# Side-chain replacements in an antibody Fv designed against ferrous iron transport protein A

The target was ferrous iron transport protein A, a bacterial protein associated with iron uptake. The site was a surface of β-strands and adjoining loops, where exposed hydrophobic side chains lay beside polar and charged ones.

Target sequence: MPETKILKLSEMKTNEKARIKSYSAKGLLKQKLYNMGFIPGSEILMVRTAPLMDPIEVMVQNYFVTIRRTEAKIIEVELI

Starting antibody Fv: VH: QVQLQESGPGLVKPSETLSLTCTVSGFSISNRDWHWVRQAPGKGLEWLGVISGSGSTFYNTPFTSRLTISVDTSKNQFSLKLSSVTAADTAVYYCARLKFGYFMHWGQGTLVTVSS VL: EIVLTQSPDFQSVTPKEKVTITCRASQSVAILLHWYQQKPDQSPKLLIKHASMLVSGIPSRFSGSGSGTDFTLTINSLEAEDAATYYCQQSASDPSTFGQGTKLEIK

Predicted complex (target, then binder):
């Protein structure tokens, strides 16, 4: 049985809640996303996503932001 | 500031096609989800469907065989066609923009009456 | 499809009174629930987004609370201009759905 589901932020469905665990890449993109509040331990709510929708809409640290799927692919989260 | 305006015939005969256009100003139509919602006289709000900026559509289940939503990016417009209408389709039709899950921007609404 | 059930369907209210309207979802919508006011012959107007966030320009007498399946819209001191129909809307699942509405009248 699954204990915890780990996935990319880009794979979350609307209404799913998750916690940021790690990044699959480094560098300036990671730093940009950190500055937007996407830091390990932070909770994310997927507010709106749909097939082919880009950017997607999330809540992180009580802020609503848009994020591109290519950016979201480097963020690893654990569903909660 | 985003503004939406519905236009189209206010009277449609039974069995014919209801056709409406929403003209968007103050924002590019290609970037977000655009919705149609209707309200029968004295009744509540009924969500009909959505078109995304990429042209993908999703229709509420009762309308999947009759509803077509389309976009014309050159005119910054999106449109509704509802075929085979009956008196039950008489309603005020709204176009609306969704962002972060809620409808901040609505058109003023246009009444369409289905009558012989 | 998520069904939203509002209570009451109708309420006649004296000015200055506190009014509460509830919305119950058939399954959890987390905080993805929003409240609208609609006056006769007008488009719906967003009051509260994401369960409890007051929209800029909306009077502070309006508030929202709840998460999951049970939500409340409160008007803390009703004014005559608040006579309208109120709707909840969920955005957690497609199709997005609305409650059946709550009509408020002034006595």
């Amino acid at each position: 049985m699954p204990e915890t589901k780990i996935l990319k932020l880009s794979e979350m469905k609307t209404n799913e809640k998750a916690r940021i665990k790690s990044y699959s890449a480094k560098g300036l993109l990671k730093q940009k996303l950190y500055n937007m509040g996407f830091i390990p331990g932070s909770e994310i709510l997927m507010v709106r996503t749909a097939p082919l929708m880009d950017p997607i809409e999330v809540m992180v640290q009580n802020y609503f932001v848009t994020i591109r799927r290519t950016e979201a692919k480097i963020i690893e989260v654990e569903l909660i | 500031q985003v503004q939406l305006q519905e236009s189209g015939p206010g009277l449609v005969k039974p069995s014919e096609t209801l056709s409406l256009t929403c003209t968007v100003s103050g924002f590019s139509i290609s970037n977000r989800d655009w919705h149609w919602v209707r309200q029968a006289p004295g009744k509540g709000l009924e969500w009909l469907g959505v078109i995304s900026g990429s042209g993908s559509t999703f229709y509420n289940t009762p309308f999947t065989s009759r509803l077509t939503i389309s976009v014309d990016t050159s005119k910054n417009q999106f449109s509704l066609k509802l075929s085979s209408v009956t008196a039950a389709d008489t309603a005020v039709y709204y176009c609306a923009r969704l962002k972060f899950g809620y409808f901040m921007h609505w058109g003023q609404g246009t009444l369409v009456t289905v009558s012989s | 499809e998520i069904v939203l059930t509002q209570s009451p369907d109708f309420q006649s209210v004296t000015p200055k009174e506190k009014v509460t309207i509830t919305c119950r979802a058939s399954q959890s919508v987390a905080i993805l629930l929003h409240w609208y006011q609609q006056k006769p012959d007008q488009s719906p107007k967003l009051l509260i987004k994401h369960a409890s966030m007051l929209v800029s320009g909306i009077p502070s007498r309006f508030s929202g609370s709840g998460s999951g399946t049970d939500f409340t819209l409160t008007i803390n001191s009703l004014e005559a201009e608040d006579a309208a129909t109120y709707y909840c809307q969920q955005s957690a699942s497609d199709p997005s759905t609305f409650g059946q509405g709550t009509k408020l009248e002034i006595k």

All structures and effects on binding described here came from computational prediction, and none was measured in a laboratory. Residues are numbered sequentially along each chain, without an antibody numbering scheme.

In the starting model, heavy-chain Phe100 lay against target Val47, Glu57, Phe64, Val65 and Thr66. Light-chain loops covered target Asn15, Leu45, Met59 and Phe64, while salt bridges engaged target Arg48 and Glu57. Each step was compared with the baseline, meaning the best design up to that point.

## Step 1: heavy-chain Leu98 to Asn

Replacing heavy-chain Leu98 with Asn in CDR-H3 scored above the starting design and set a new baseline. Leucine had rested against target Arg48, whereas asparagine only grazed it. A polar amide may have suited this charged neighbourhood, but the contacts alone did not explain the gain.

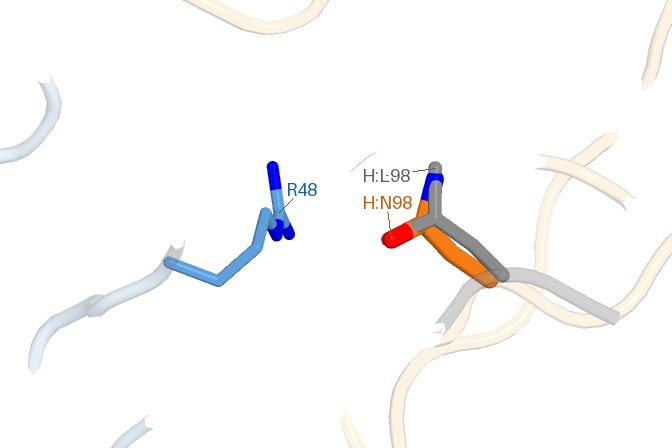
Heavy-chain Leu98 to Asn beside target Arg48, with the old side chain in gray, the new one in orange and the target in blue. Only one of the repeated predictions is pictured each time, with dashes for its possible hydrogen bonds; the text counts only contacts that most of the models share.

## Step 2: heavy-chain Gly101 to Asp, light-chain Val29 to His and Leu32 to Asn

Together, heavy-chain Gly101 to Asp and light-chain Val29 to His and Leu32 to Asn scored far below the baseline and were discarded. The variant could not be placed reliably on the target. Previously, Leu32 in CDR-L1 had packed against target Asn15, Leu45 and Val47, while Gly101 and Val29 made only marginal contact. Losing that hydrophobic cover or adding an acid near target Glu57 could have been responsible, but the effects were not separated.

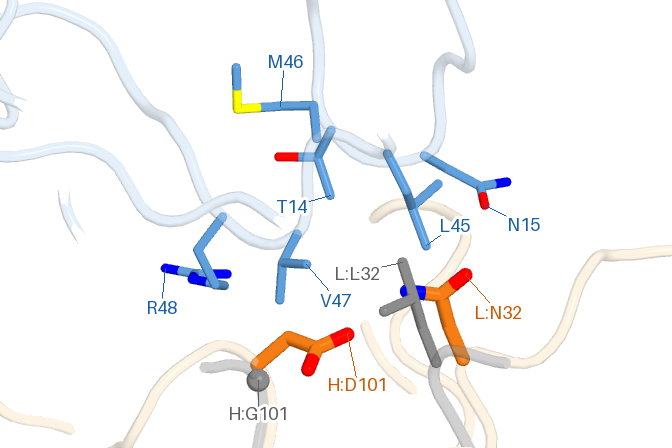
Light-chain Leu32 to Asn and heavy-chain Gly101 to Asp, overlaid on the baseline pose near target Asn15, Leu45, Val47 and Arg48.

## Step 3: light-chain Ala30 to Thr

Light-chain Ala30 to Thr, in CDR-L1, scored above the baseline and was carried forward. Threonine kept alanine's contact with target Leu45 and added both packing and a hydrogen bond to target Asn15. Its methyl and hydroxyl groups probably suited this boundary between nonpolar and polar surface.

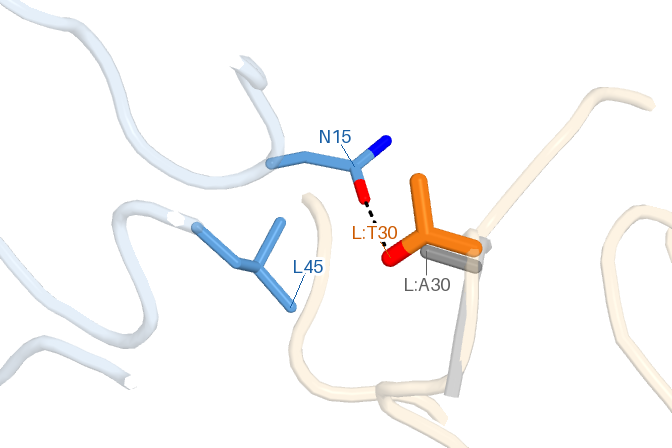
Light-chain Ala30 to Thr with target Asn15 and Leu45.

## Step 4: heavy-chain Asn98 to Ile and light-chain His50 to Thr

The pairing of heavy-chain Asn98 to Ile with light-chain His50 to Thr scored far below the baseline and was dropped. Asn98 had by now settled against target Arg48, which isoleucine hardly reached. In CDR-L2, Thr50 kept histidine's contact with target Phe64 and added target Met59, while heavy-chain Tyr102 and light-chain Lys49 also met Phe64. However, heavy-chain Arg32 lost its salt bridge to target Glu57, and light-chain Thr30 its packing against target Leu45. These losses may have outweighed the new contacts.

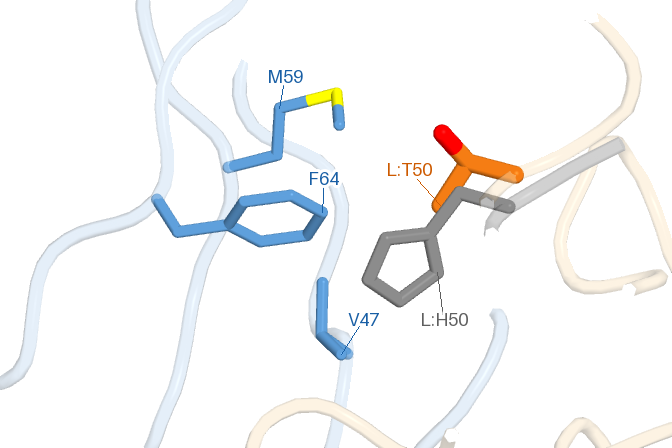
Light-chain His50 to Thr with target Val47, Met59 and Phe64.

## Step 5: heavy-chain Phe100 to Ile

With heavy-chain Phe100 changed to Ile, the design scored far below the baseline, so phenylalanine stayed. This CDR-H3 residue had spanned target Val47, Glu57 and Phe64 through Thr66, with a backbone hydrogen bond to Glu57. The isoleucine variant had no dependable bound arrangement, suggesting that a smaller, branched side chain could not stand in for a flat ring across the strands.

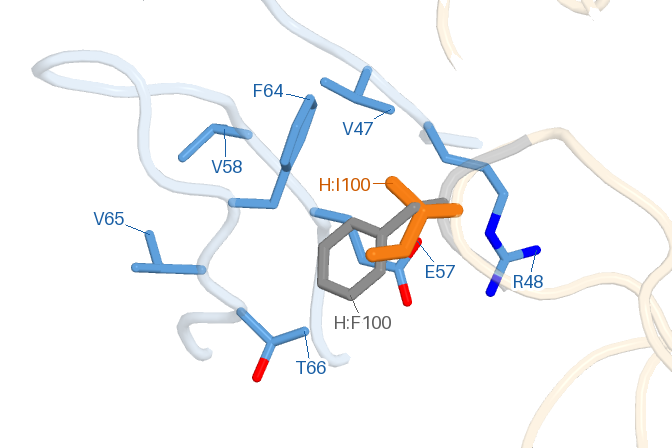
Heavy-chain Phe100 to Ile among target Val47, Glu57, Phe64, Val65 and Thr66.

## Step 6: heavy-chain Arg32 to Leu and Ser56 to Phe, light-chain Val29 to Leu

Heavy-chain Arg32 to Leu and Ser56 to Phe, combined with light-chain Val29 to Leu, scored about level with the baseline, which was retained. In CDR-H1, leucine gave up the salt bridge to target Glu57. In CDR-H2, Phe56 packed against target Ala50 and Pro51, where serine had only brushed Leu52. Light-chain position 29 stayed at the fringe of target Asn15, and heavy-chain Asn98 lost its packing against target Arg48. Gains and losses may have cancelled.

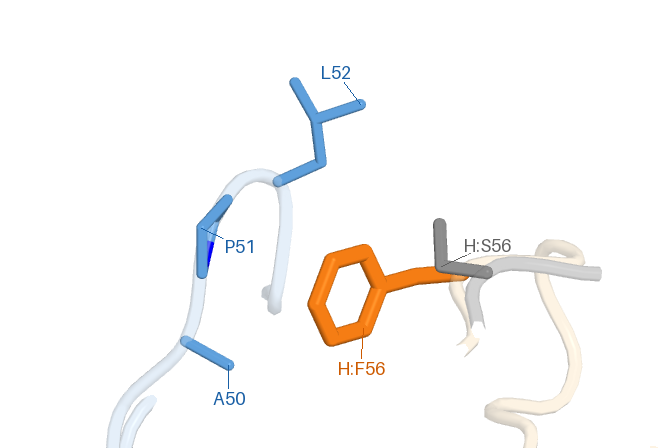
Heavy-chain Ser56 to Phe with target Ala50, Pro51 and Leu52.

## Step 7: light-chain His50 to Val

Light-chain His50 to Val scored below the baseline and was not kept. Valine still met target Phe64, now joined by heavy-chain Tyr102. Packing was lost, however, between light-chain Ile31 and target Met59, and between heavy-chain Asn98 and target Arg48. As in step 4, a small branched residue may have seated the loops less well than the histidine ring.

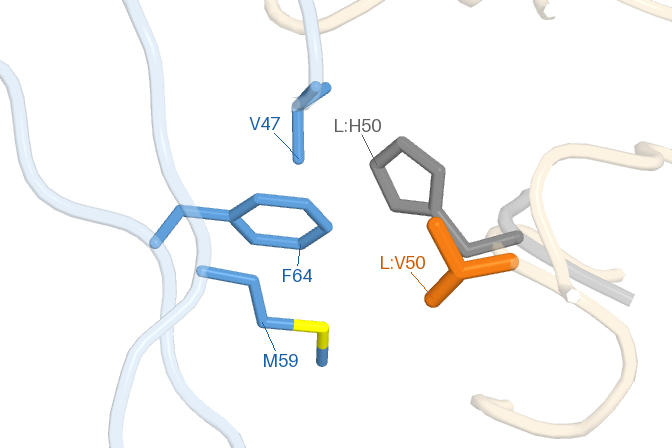
Light-chain His50 to Val with target Val47, Met59 and Phe64.

## Step 8: light-chain Leu32 to Ile

Changing light-chain Leu32 to Ile gave a design that scored far below the baseline and was set aside. Isoleucine kept target Asn15 and Val47 but lost Leu45. Heavy-chain Phe100 traded target Val47 for Arg48, and light-chain Ile31 gained target Phe64. The heavy-chain Arg32 salt bridge and Asn98 packing also disappeared. Moving the branch point toward the backbone apparently disturbed the wider fit, despite unchanged size.

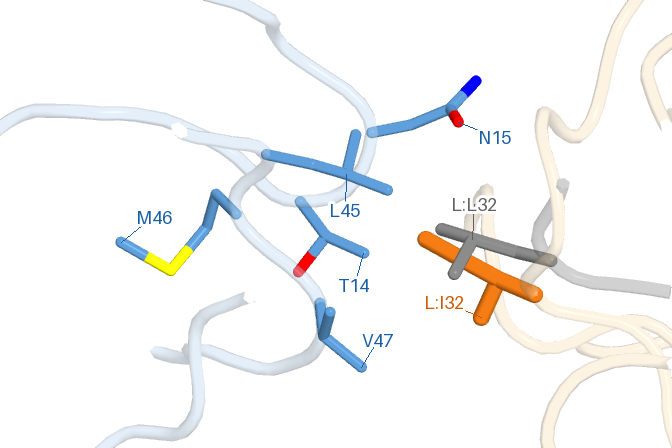
Light-chain Leu32 to Ile with target Asn15, Leu45 and Val47.

## Step 9: light-chain Ala92 to Leu

Light-chain Ala92 to Leu, in CDR-L3, scored far below the baseline and was rejected. Alanine had sat against target Asn15, whereas the leucine variant yielded no trustworthy placement. There was probably little room for more than a methyl group.

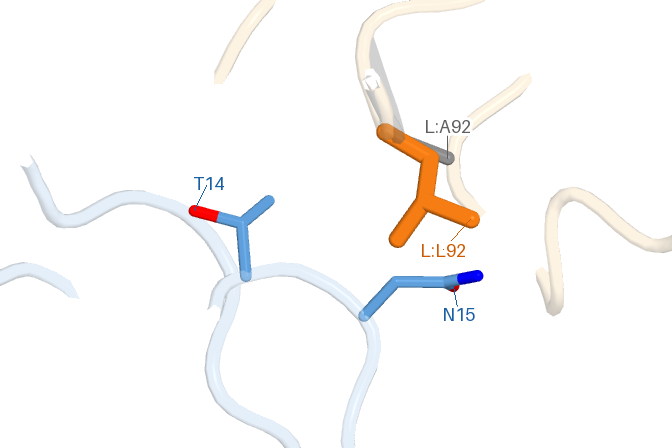
Light-chain Ala92 to Leu, overlaid on the baseline pose beside target Thr14 and Asn15.

## Step 10: heavy-chain Ser56 to Val and Asn98 to Phe, light-chain Ser28 to Tyr

A variant carrying heavy-chain Ser56 to Val and Asn98 to Phe with light-chain Ser28 to Tyr scored below the baseline and was not adopted. Val56 lost serine's faint contact with target Leu52, and Phe98 packed against target Arg48 as asparagine had. Tyr28 preserved the backbone hydrogen bond to target Asn15. Light-chain Asp94 regained the salt bridge to Arg48 seen in the starting model, so the contacts offered no clear cause for the decline.

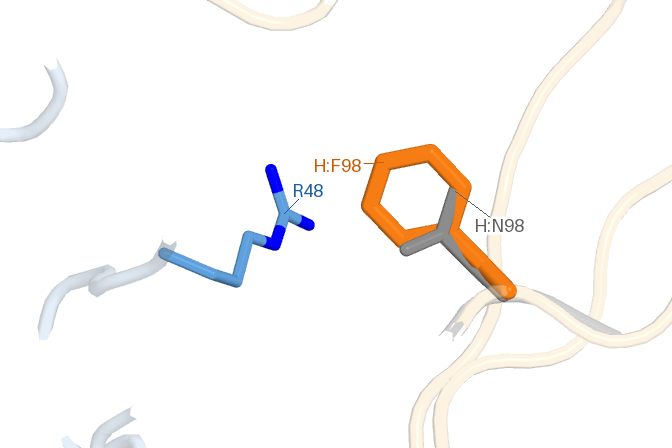
Heavy-chain Asn98 to Phe beside target Arg48.

## Step 11: light-chain Ala92 to Gln

The replacement of light-chain Ala92 with Gln scored far below the baseline, and alanine remained. Its close contact with target Asn15 gave way to an uncertain complex. Polar glutamine and nonpolar leucine had now fared alike, which pointed to size as the likely constraint.

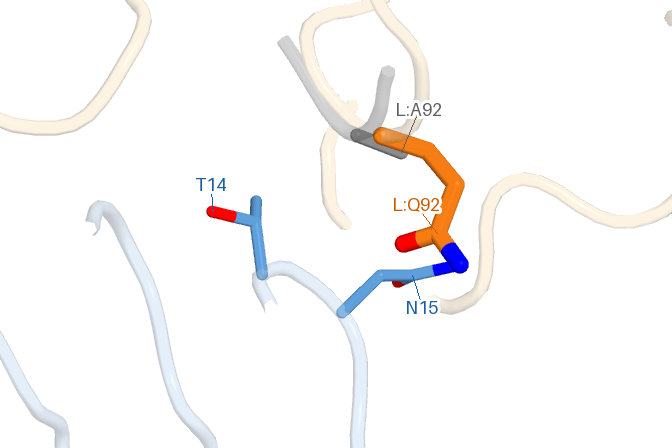
Light-chain Ala92 to Gln, overlaid on the baseline pose beside target Thr14 and Asn15.

## Step 12: heavy-chain Asp33 to Glu and Ser56 to Arg, light-chain Ser96 to Ile

Heavy-chain Asp33 to Glu and Ser56 to Arg, with light-chain Ser96 to Ile, scored above the baseline, and all were carried forward. In CDR-H1, Glu33 kept the salt bridge to target Arg48 and added packing, plausibly through its extra methylene. Ile96 lightly touched Arg48, where serine had made no steady contact, and Arg56 skimmed target Pro51. Light-chain Asp94 also paired with Arg48, while heavy-chain Asn98 loosened from it. A better fit around this arginine may have helped, although no replacement was tested alone.

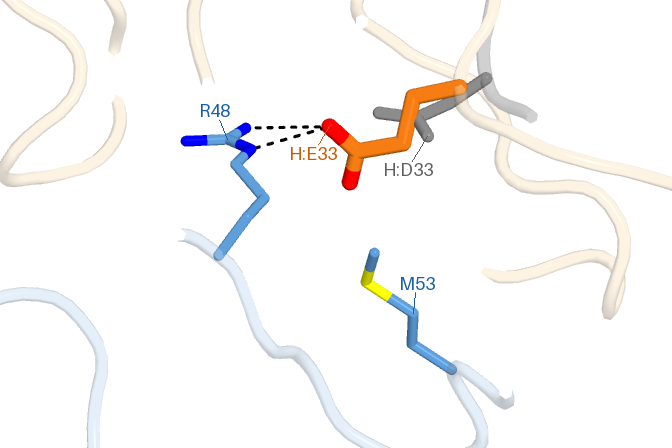
Heavy-chain Asp33 to Glu with target Arg48 and Met53.

## Step 13: heavy-chain Lys99 to Gln and light-chain Ile31 to Leu

Made together, heavy-chain Lys99 to Gln and light-chain Ile31 to Leu scored far below the baseline and were discarded. Position 99 exchanged a slight contact with target Glu57 for one with Met53. Leu31 held target Met59 but lost Leu45. Heavy-chain Arg56 gained packing against target Pro51, yet heavy-chain Arg32 lost its salt bridge and Phe100 its contact with target Val47. Either less positive charge near Glu57 or the altered shape in CDR-L1 could have contributed.

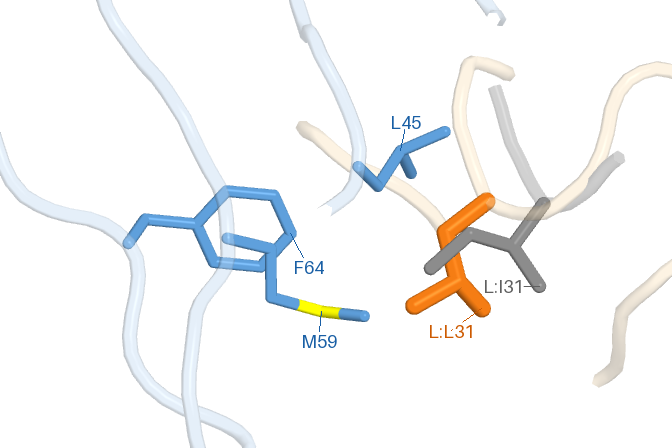
Light-chain Ile31 to Leu with target Leu45, Met59 and Phe64.

## Step 14: light-chain Ile31 to Val

Light-chain Ile31 to Val scored below the baseline, which stood unchanged. Isoleucine had bridged target Leu45 and Met59, while valine, one carbon shorter, only grazed Leu45. This hydrophobic patch appeared to need isoleucine's full reach.

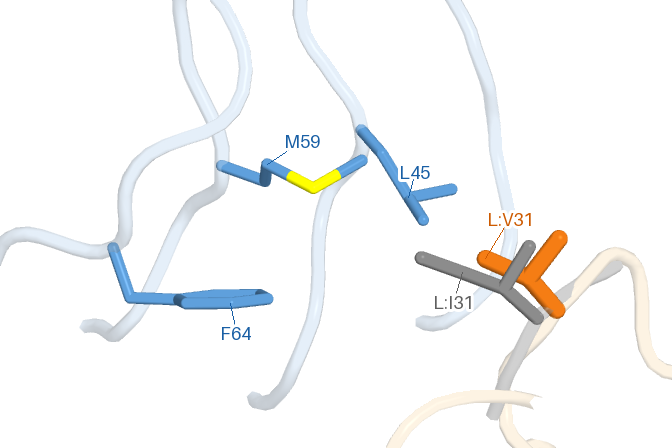
Light-chain Ile31 to Val with target Leu45, Met59 and Phe64.

## Step 15: heavy-chain Arg56 to Tyr and Asn98 to Leu

The combination of heavy-chain Arg56 to Tyr and Asn98 to Leu scored above the baseline and replaced it. Tyrosine lay against target Ala50 and Pro51, a loop that arginine had scarcely reached, and Leu98 restored packing against target Arg48. Aromatic rings often stack well on proline, and phenylalanine had made the same contacts in step 6. Because leucine had scored below asparagine in step 1, tyrosine was the likelier contributor, although the surroundings of position 98 had since changed.

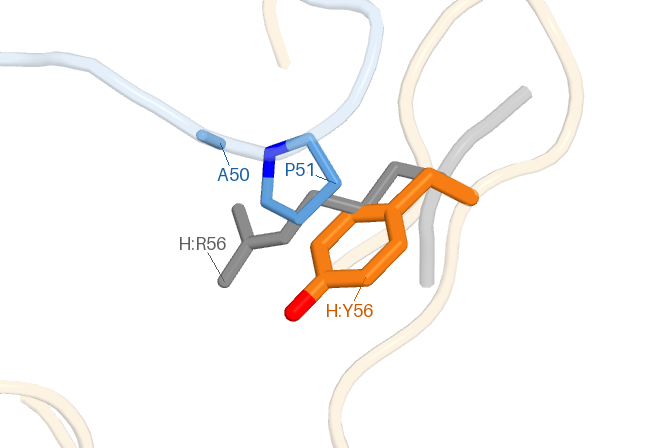
Heavy-chain Arg56 to Tyr with target Ala50 and Pro51.

## Step 16: light-chain Ser91 to Thr and Ala92 to Gln

Light-chain Ser91 to Thr with Ala92 to Gln scored far below the baseline, and neither was kept. Ser91 had lightly touched target Thr14, Val47 and Arg48, and Ala92 had abutted target Asn15. The variant's position on the target was unresolved. Gln92 alone had behaved similarly in step 11, so the effect of Thr91 remained unknown.

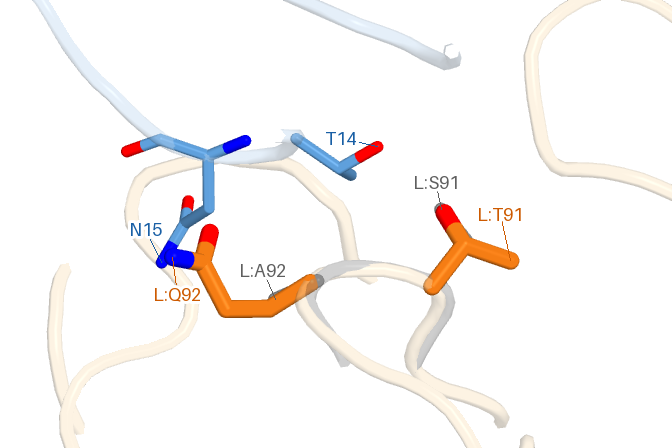
Light-chain Ala92 to Gln and Ser91 to Thr, overlaid on the baseline pose beside target Thr14 and Asn15.

## The final design

The best design came from step 15 and scored far above the start, with a confidently predicted interface. It carried heavy-chain Asp33 to Glu and Ser56 to Tyr, and light-chain Ala30 to Thr and Ser96 to Ile. Heavy-chain position 98 had returned to leucine.

Final sequence: VH: QVQLQESGPGLVKPSETLSLTCTVSGFSISNREWHWVRQAPGKGLEWLGVISGSGYTFYNTPFTSRLTISVDTSKNQFSLKLSSVTAADTAVYYCARLKFGYFMHWGQGTLVTVSS VL: EIVLTQSPDFQSVTPKEKVTITCRASQSVTILLHWYQQKPDQSPKLLIKHASMLVSGIPSRFSGSGSGTDFTLTINSLEAEDAATYYCQQSASDPITFGQGTKLEIK

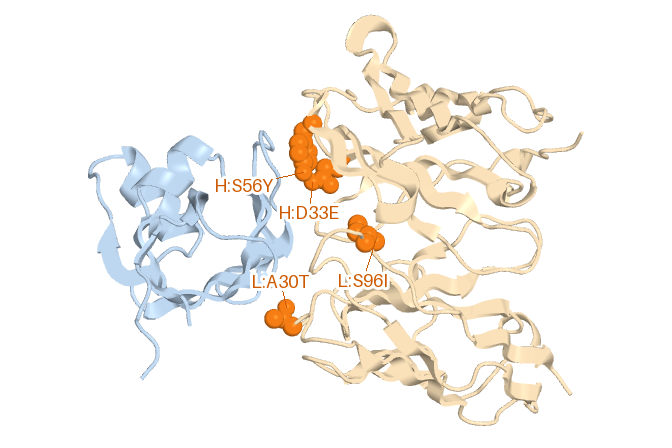
The final complex, with the target in pale blue, the binder in pale orange and side chains that differ from the start as orange spheres.

## What the target wants from a binder

The predictions favored a closely fitted hydrophobic centre: an aromatic ring at heavy-chain 100 across the target strands, leucine at light-chain 32 on target Leu45 and Val47, and isoleucine at light-chain 31 between target Leu45 and Met59. Beside target Phe64, they preferred histidine at light-chain 50. Around target Asn15, they favored a hydrogen-bonding threonine at light-chain 30 and a small alanine at light-chain 92.

With less certainty, since the evidence came from combined replacements and contacts, they favored acids at heavy-chain 33 and light-chain 94 around target Arg48, and an aromatic residue at heavy-chain 56 against target Pro51. Heavy-chain Arg32 paired with target Glu57, although one variant without it held level. Heavy-chain 98 accommodated asparagine or leucine.

For predicted binding, the changes to avoid were added bulk at light-chain 92, loss of the ring at heavy-chain 100 or light-chain 50, and altered length or branching at light-chain 31 and 32, where even conservative replacements were costly.